The target was a bacterial DUF6883 domain-containing protein.

Target sequence: MRLPHGDQAIVEMVKLQEYCLSPTHPRGRHKARVFAAVLGITADNAEILRDALLRAALAGDAILTSQDAFGQRYVIDFQMQGPRGTAIVRSAWIVRTGEHIPRLTSCYVR

Starting antibody Fv, numbered sequentially along each chain: VH: QITLKESGPTLVKPTQTLTLTCTVSGFSLTKDNVHWIRQPPGKALEWLGVIDVKGISFYNAAFMSRLTITKDNSKNQVVLTMNNMDPVDTATYYCARSEDDDGVLDYWGQGTLVTVSS VL: DIQMTQSPSSLSASVGDRVTITCKASQDLLEKFAWYQQKPGKAPKLLIYDAEYRDTGVPDRFSGSGYGTDFTFTISSLQPEDIATYFCQQALSASATFGQGTKLEIK

Here is the predicted structure of the unmutated complex.
């Protein structure tokens, strides 16, 4: 299915630069290492990933993974090209209770 | 350095209300969630509830009629209130942190044993 | 609600043995799964997150695997200090649901 209001999706640069692409974040560093090695994406060129994530939010195939009092959670897997190559990226999204707009929670190279 | 510490009474009589305070340091309650978990002696961990970055609480259905979790962001405090205590509620009570939108409990307090008896 | 079924409930093994603990979820968790160690009288400690990644400072002998509903935790060579109870946890939703625990003893 389509991500609800995916054309209004939010991808915070802080989430990418300080978590998913951060070589020093305790849990994000493993994601960051793979992004750099496979796609050539780091915190310095994070806009490449943000733009791909926004396209995936608009047009990708979303799967509802959970629904609780905090909201609905979705995943979208999509293929992207980076400076070093091509890979499938998994993106995780939430539509928080009382809101309509999906927000990126995490992403990583599968 | 991220720390959490539970404080409050260690002995409560049946029917009384338990109030525990979790004092946090090294992170902001506006950025991360705080959970309450308990463990009866020799038993499994029981998740009680969570309060999120916006102050919205979510509770285990088994406890939600008796349970309130609140916080004061400026005091770095999260408060658990549990009404109508019973001897079966005797447990070690923990607070623990998760990052916003993450279900993993990466930092735990040391826990406080609460005994419910006459 | 997501239910977690952990097995075995207790386990006795010798130093140097390979130890395996399993956990089955009532619904698809993808990789959103964690393992905790709890030594007697202590708070739980995160060992494994996202099914396979060790938290900072966790020794290499601890590993995790799995995806979806079936998850496995392994200690490749049991050490005396590994006496503990081990818990699995679903990390997909905001509610933290734990398995019943596996009490590990050394014979």
């Amino acid at each position: 299915m389509r991500l609800p209001h995916g054309d209004q999706a939010i991808v915070e640069m802080v989430k990418l630069q300080e978590y998913c692409l951060s070589p020093t974040h305790p849990r994000g560093r493993h994601k960051a290492r793979v992004f750099a090695a496979v796609l050539g994406i780091t915190a310095d060129n994070a806009e490449i990933l943000r733009d791909a994530l926004l396209r995936a939010a608009l047009a990708g195939d979303a799967i509802l993974t959970s629904q609780d009092a905090f909201g609905q959670r979705y995943v979208i897997d999509f293929q992207m090209q980076g400076p070093r190559g091509t890979a499938i990226v998994r993106s995780a999204w939430i539509v928080r209770t009382g809101e309509h707009i999906p927000r990126l929670t995490s992403c990583y190279v599968r | 350095q991220i720390t959490l510490k539970e404080s409050g009474p260690t002995l409560v009589k049946p029917t009384q209300t338990l109030t525990l305070t979790c004092t946090v340091s090294g992170f902001s309650l506006t950025k991360d969630n705080v959970h309450w978990i308990r463990q009866p002696p020799g038993k499994a961990l029981e998740w009680l509830g969570v309060i999120d970055v916006k102050g919205i609480s979510f509770y285990n259905a088994a406890f939600m009629s008796r349970l309130t979790i609140t916080k004061d962001n400026s005091k770095n405090q999260v408060v658990l209130t549990m009404n109508n205590m019973d001897p079966v509620d005797t447990a070690t009570y923990y607070c623990a942190r998760s990052e916003d939108d993450d279900g993993v409990l990466d930092y735990w307090g040391q826990g406080t044993l609460v005994t419910v008896s006459s | 609600d997501i239910q977690m079924t952990q097995s075995p409930s207790s386990l006795s093994a010798s130093v140097g043995d390979r130890v395996t603990i399993t956990c089955k979820a009532s619904q698809d968790l993808l990789e959103k799964f964690a393992w905790y160690q709890q030594k007697p009288g202590k708070a739980p400690k995160l060992l494994i997150y996202d099914a396979e990644y060790r938290d900072t400072g966790v020794p290499d002998r601890f590993s995790g695997s799995g995806y979806g509903t079936d998850f496995t935790f392994t200690i490749s060579s049991l050490q005396p200090e590994d006496i503990a109870t081990y818990f699995c946890q679903q990390a997909l939703s905001a509610s933290a649901t734990f398995g019943q625990g596996t009490k590990l003893e050394i014979k």

Every structure and binding outcome described here was predicted by computation, and none was measured in an assay.

The first step, heavy-chain lysine 54 to arginine in CDR-H2, was predicted to improve binding. The lysine had formed a salt bridge with target Glu99 while sitting near the like charge of target Arg96. Arginine gave up that bridge and stayed near Arg96, but now packed against it and hydrogen-bonded to the backbone of target Thr97. Flat guanidinium groups can stack despite their shared charge, which may explain the gain. Elsewhere, light-chain Leu92 lost a backbone hydrogen bond to target Arg73. This variant became the working design.

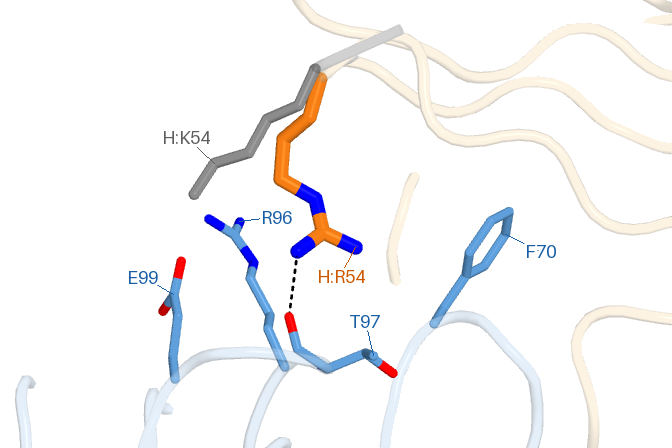
Heavy-chain lysine 54 to arginine, with the old side chain in gray, the new one in orange, and target Phe70, Arg96, Thr97 and Glu99 in blue. These views use one predicted model apiece and draw its polar contacts as dashes; the text follows the consensus of the predictions, so the two can differ.

Changing light-chain aspartate 50 to glutamine in CDR-L2 was predicted to impair binding. The aspartate had made a salt bridge with Lys31 in a target helix, whereas the neutral glutamine only grazed target Lys31 and Tyr108. The negative charge was probably what mattered, and the aspartate stayed.

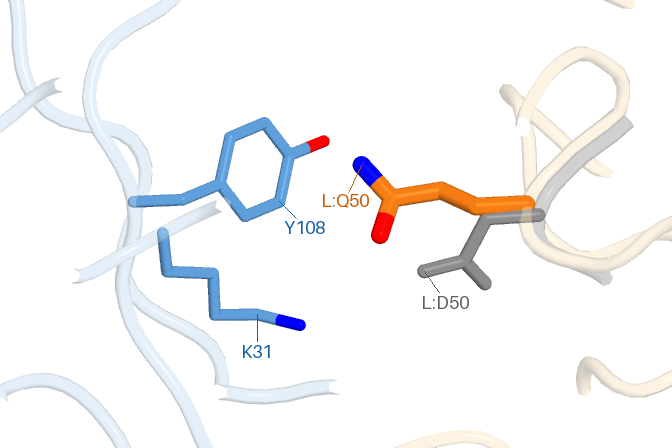
Light-chain aspartate 50 to glutamine, beside target Lys31 and Tyr108.

In CDR-H3, heavy-chain aspartate 102 to asparagine was predicted to impair binding and was set aside. Asparagine has nearly the same shape without the charge, and it lost the salt bridge to target Arg27, making only faint contact with target Tyr19. Light-chain Asp55 picked up a bridge to Arg27, and light-chain Leu92 regained its bond to target Arg73, but these apparently did not compensate.

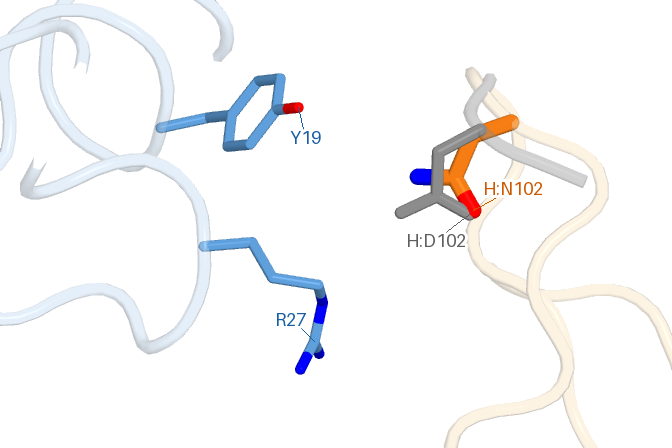
Heavy-chain aspartate 102 to asparagine, with target Tyr19 and Arg27.

The next step changed light-chain tyrosine 53 to leucine in CDR-L2, which impaired predicted binding. Both side chains lay against target His30, so the contacts alone did not explain the difference. An aromatic ring may fit against histidine better than a branched aliphatic group does. The working design kept its tyrosine.

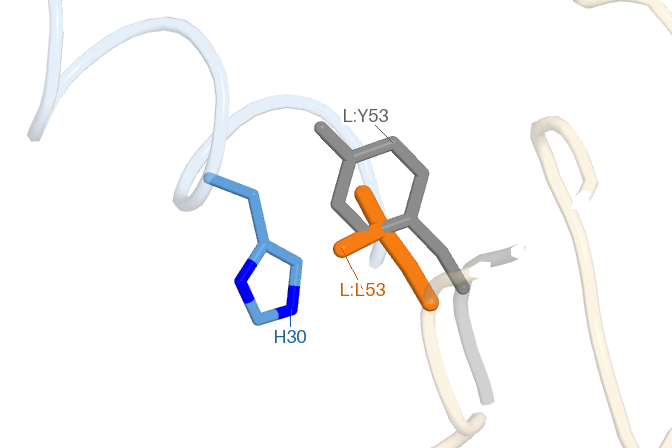
Light-chain tyrosine 53 to leucine, next to target His30.

For light-chain leucine 30 to histidine in CDR-L1, the prediction was impaired binding. Leucine had only brushed target Thr65, Val75 and Arg90. Histidine settled against Thr65, light-chain Ser93 came to rest on target Asp68, and the bond from light-chain Leu92 to target Arg73 returned. However, neighboring light-chain Glu31 lost its salt bridge to Arg90, which may have outweighed those gains. The mutation was dropped.

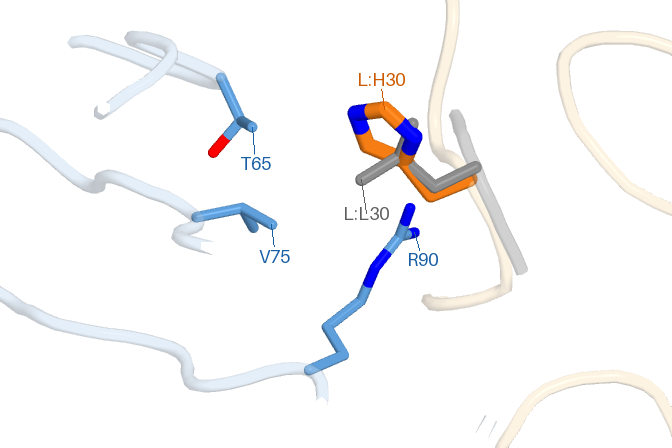
Light-chain leucine 30 to histidine, near target Thr65, Val75 and Arg90.

Heavy-chain aspartate 102 to glutamine, paired with light-chain leucine 92 to arginine in CDR-L3, was predicted to impair binding severely. As with asparagine, a neutral amide at heavy-chain 102 lost the salt bridge to target Arg27, and light-chain Asp55 formed one instead. The new arginine preserved leucine's packing on target Thr65 and Ser66 and added backbone hydrogen bonds with target Thr65 and Arg73. Other contacts appeared nearby, but light-chain Glu31 lost its bridge to target Arg90. The missing aspartate probably contributed, although the arginine was never tested alone and its share was unclear. Neither mutation was kept.

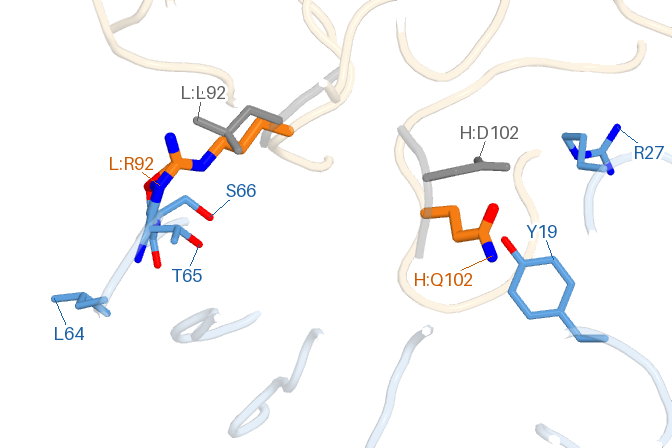
Light-chain leucine 92 to arginine and heavy-chain aspartate 102 to glutamine, with target Tyr19, Arg27, Thr65 and Ser66.

Mutating heavy-chain aspartate 106 to tryptophan in CDR-H3 was predicted to impair binding greatly. Aspartate had both packed against target Arg27 and paired with its charge. Tryptophan kept only the packing, and heavy-chain Asp102 lost its own bridge to Arg27 as well. A large ring seemed a poor substitute for the acids gathered around this arginine, and the working design was unchanged.

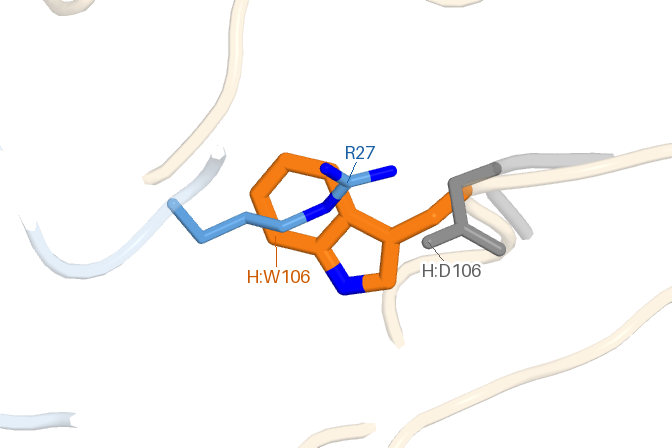
Heavy-chain aspartate 106 to tryptophan, beside target Arg27.

Together, heavy-chain phenylalanine 58 to valine in CDR-H2 and heavy-chain aspartate 101 to leucine in CDR-H3 were predicted to impair binding. The smaller valine still touched target Ala69 and Phe70 but no longer reached Asp68. Leucine kept contact with target Thr105, adding packing on target Ile94 and a backbone hydrogen bond to target Arg73. The cost could have come from less coverage at position 58 or from removing an acid near a basic surface, and this step could not separate the two. Both mutations were discarded.

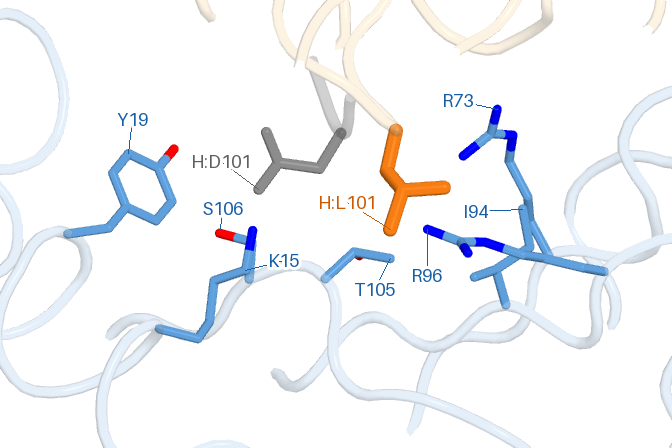
Heavy-chain aspartate 101 to leucine, among target Lys15, Arg73, Ile94, Arg96 and Thr105.

Heavy-chain valine 104 to tyrosine in CDR-H3, paired with light-chain serine 93 to threonine in CDR-L3, was predicted to improve binding. Valine had made no consistent contact, whereas tyrosine reached target Arg27 and packed against it, a pairing that can offer cation-pi attraction. Threonine, like serine, only skimmed target Ser66 and Asp68, and it also grazed Arg73. Heavy-chain Asp101 gained a salt bridge to target Lys15, while heavy-chain Asp106 lost its packing on Arg27 and light-chain Glu31 its bridge to target Arg90. The tyrosine offered a plausible explanation, but neither mutation was tested alone. Both entered the working design.

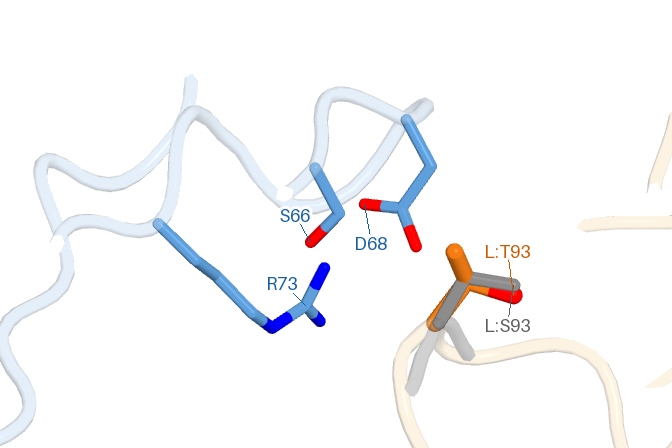
Light-chain serine 93 to threonine, with target Ser66, Asp68 and Arg73.

Changing heavy-chain phenylalanine 58 to glutamine was predicted to improve binding, and the mutation was carried forward. The ring had rested on target Asp68, Ala69 and Phe70. Glutamine held on to the latter two and added a hydrogen bond to the backbone of Ala69. The earlier valine had made the same packing contacts, but its side chain could not hydrogen-bond, so the benefit here probably came from a polar group reaching the target loop's backbone.

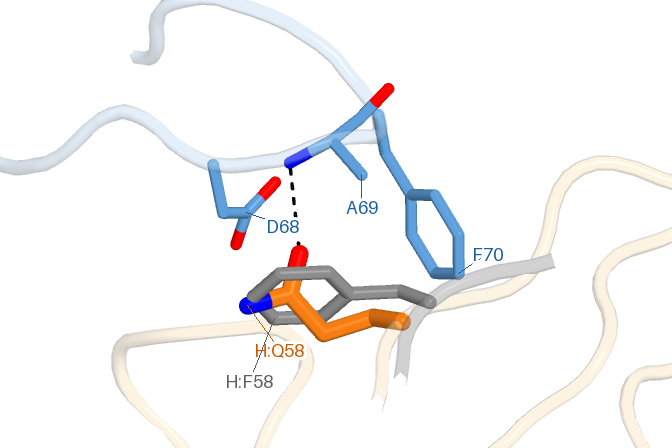
Heavy-chain phenylalanine 58 to glutamine, alongside target Asp68, Ala69 and Phe70.

A step combining heavy-chain arginine 54 to lysine with light-chain leucine 92 to phenylalanine was predicted to impair binding sharply. Lysine recovered its bridge to target Glu99 but lost the packing on target Arg96. Phenylalanine lay against target Thr65 and Ser66, without the backbone hydrogen bond that leucine had by then formed with Ser66. The result agreed with the earlier preference for arginine at 54, and the bulky ring may have added to the penalty. Neither change was adopted.

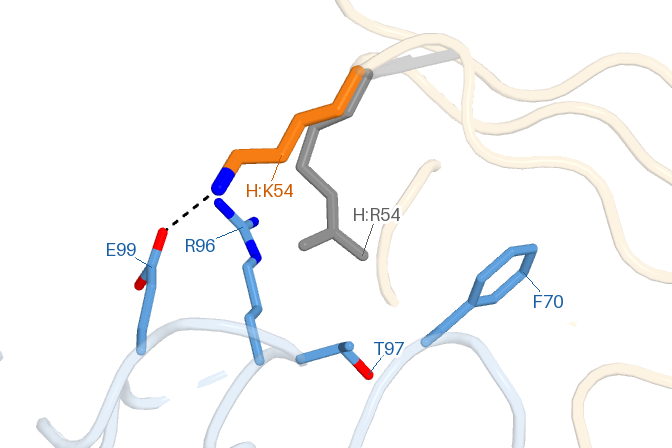
Heavy-chain arginine 54 to lysine, with target Phe70, Arg96, Thr97 and Glu99.

At the base of CDR-H3, heavy-chain arginine 97 to threonine was predicted to impair binding. The arginine had sat close to target Arg27, an apparent repulsion, and threonine made no lasting contact with the target. The contacts did not account for the outcome. The arginine, which was retained, may have helped organize its own acidic loop.

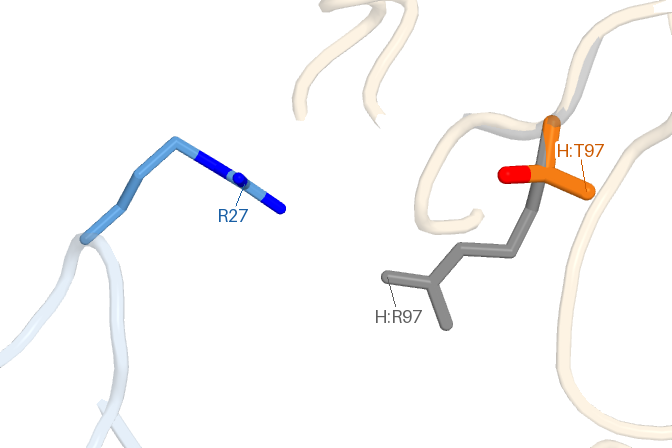
Heavy-chain arginine 97 to threonine, shown with target Arg27.

Heavy-chain asparagine 33 to methionine in CDR-H1, made along with heavy-chain aspartate 106 to tryptophan, was predicted to impair binding by a wide margin. Methionine packed against target Phe70, which asparagine had scarcely reached, but tryptophan again removed a salt bridge to target Arg27. Heavy-chain Glu99 also lost its hydrogen bond to target His25, and light-chain Tyr49 its packing on target His30. Since tryptophan alone had carried a large predicted penalty, it was the likely cause, and methionine's own effect remained unknown. The pair was rejected.

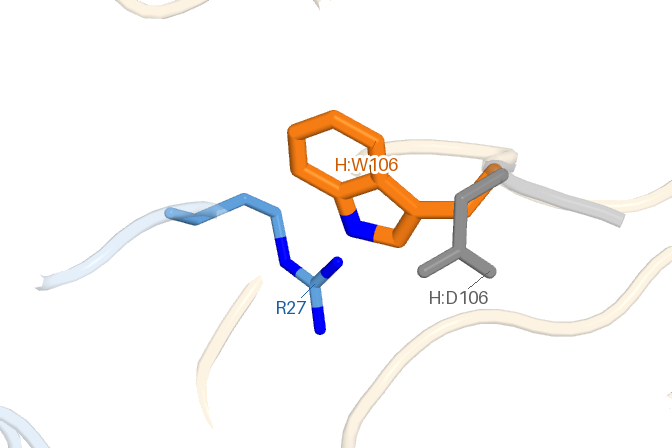
Heavy-chain aspartate 106 to tryptophan, next to target Arg27.

Light-chain threonine 56 to isoleucine in CDR-L2 was predicted to leave binding about the same. Isoleucine turned a glancing contact with target Arg29 into closer packing. Extra hydrocarbon against a flexible, charged side chain may have been worth little, and the threonine stayed.

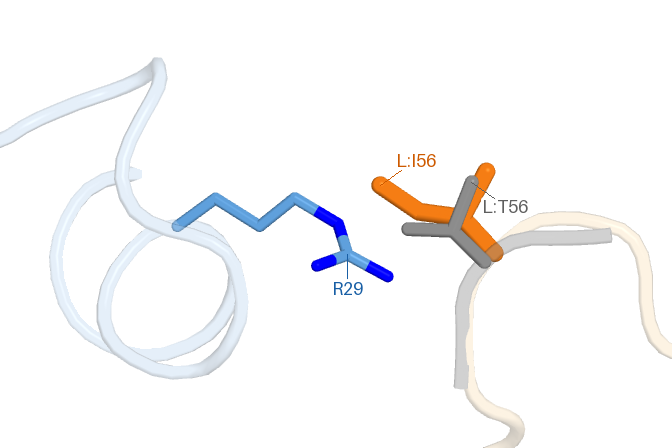
Light-chain threonine 56 to isoleucine, beside target Arg29.

With light-chain alanine 94 to serine in CDR-L3, predicted binding was essentially unchanged. Serine preserved the backbone hydrogen bond to target Asp68 and the packing on target Phe70, and its hydroxyl also bonded to Asp68. That bond may only have repaid the cost of taking those polar groups away from water. The working design kept alanine.

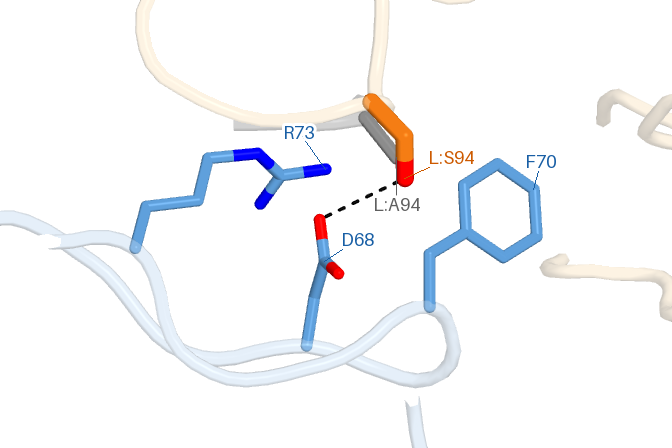
Light-chain alanine 94 to serine, with target Asp68, Phe70 and Arg73.

Changing light-chain aspartate 55 to glutamate in CDR-L2 made no appreciable difference to predicted binding. Aspartate had lightly touched target Arg29, while the longer glutamate formed a salt bridge with target Arg27, and heavy-chain Asp106 regained its packing there. Arg27 was already well supplied with heavy-chain acids, so another may have had little to add. The mutation was not kept.

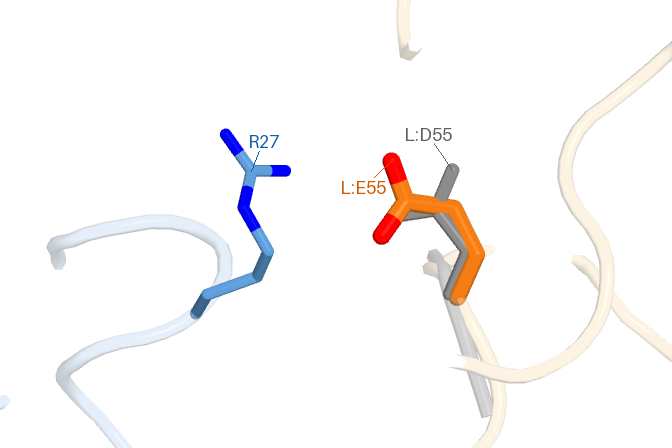
Light-chain aspartate 55 to glutamate, near target Arg27.

The best design of the series carried heavy-chain lysine 54 to arginine, phenylalanine 58 to glutamine and valine 104 to tyrosine, plus light-chain serine 93 to threonine. It was predicted to bind far better than the starting design, and its interface was modeled with confidence.

Final design: VH: QITLKESGPTLVKPTQTLTLTCTVSGFSLTKDNVHWIRQPPGKALEWLGVIDVRGISQYNAAFMSRLTITKDNSKNQVVLTMNNMDPVDTATYYCARSEDDDGYLDYWGQGTLVTVSS VL: DIQMTQSPSSLSASVGDRVTITCKASQDLLEKFAWYQQKPGKAPKLLIYDAEYRDTGVPDRFSGSGYGTDFTFTISSLQPEDIATYFCQQALTASATFGQGTKLEIK

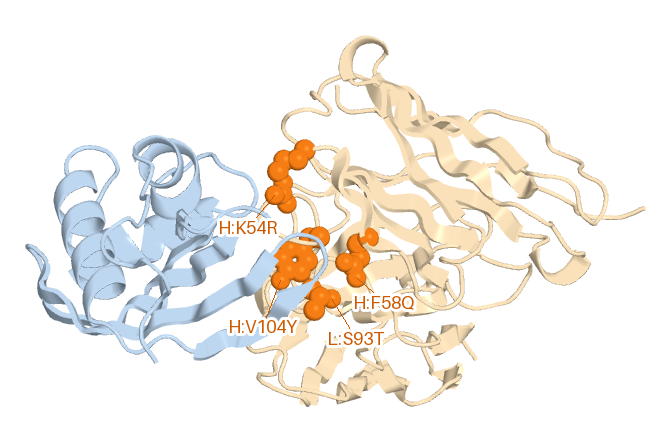
The whole final complex, with the target in pale blue, the binder in pale orange and the side chains that differ from the start as orange spheres.

Overall, the predictions favored a binder that met this target's basic residues with well-placed acids. Target Arg27 was central, forming salt bridges with heavy-chain Glu99, Asp102 and Asp106 and packing against heavy-chain Tyr104 and light-chain Tyr49. Light-chain Asp50 paired with target Lys31, and heavy-chain Asp100 and Asp101 with target Arg96 and Lys15, respectively. Beyond those charges, the preferred side chains were tyrosine at light-chain 53 against target His30, arginine at heavy-chain 54 against target Arg96, and glutamine at heavy-chain 58, able both to pack on the target's Ala69 and Phe70 loop and to bond to its backbone. Heavy-chain Tyr104 and light-chain Thr93 were supported only as a pair.

The predictions argued against neutralizing heavy-chain 102 or light-chain 50, and especially against tryptophan at heavy-chain 106. They also favored keeping heavy-chain Arg97 and light-chain Leu30, although their contacts looked unpromising. Larger residues at light-chain 92 appeared only in double mutants that fared very poorly, which made them suspect. Extra contacts from light-chain 55, 56 and 94 were tolerated but brought no predicted gain in binding.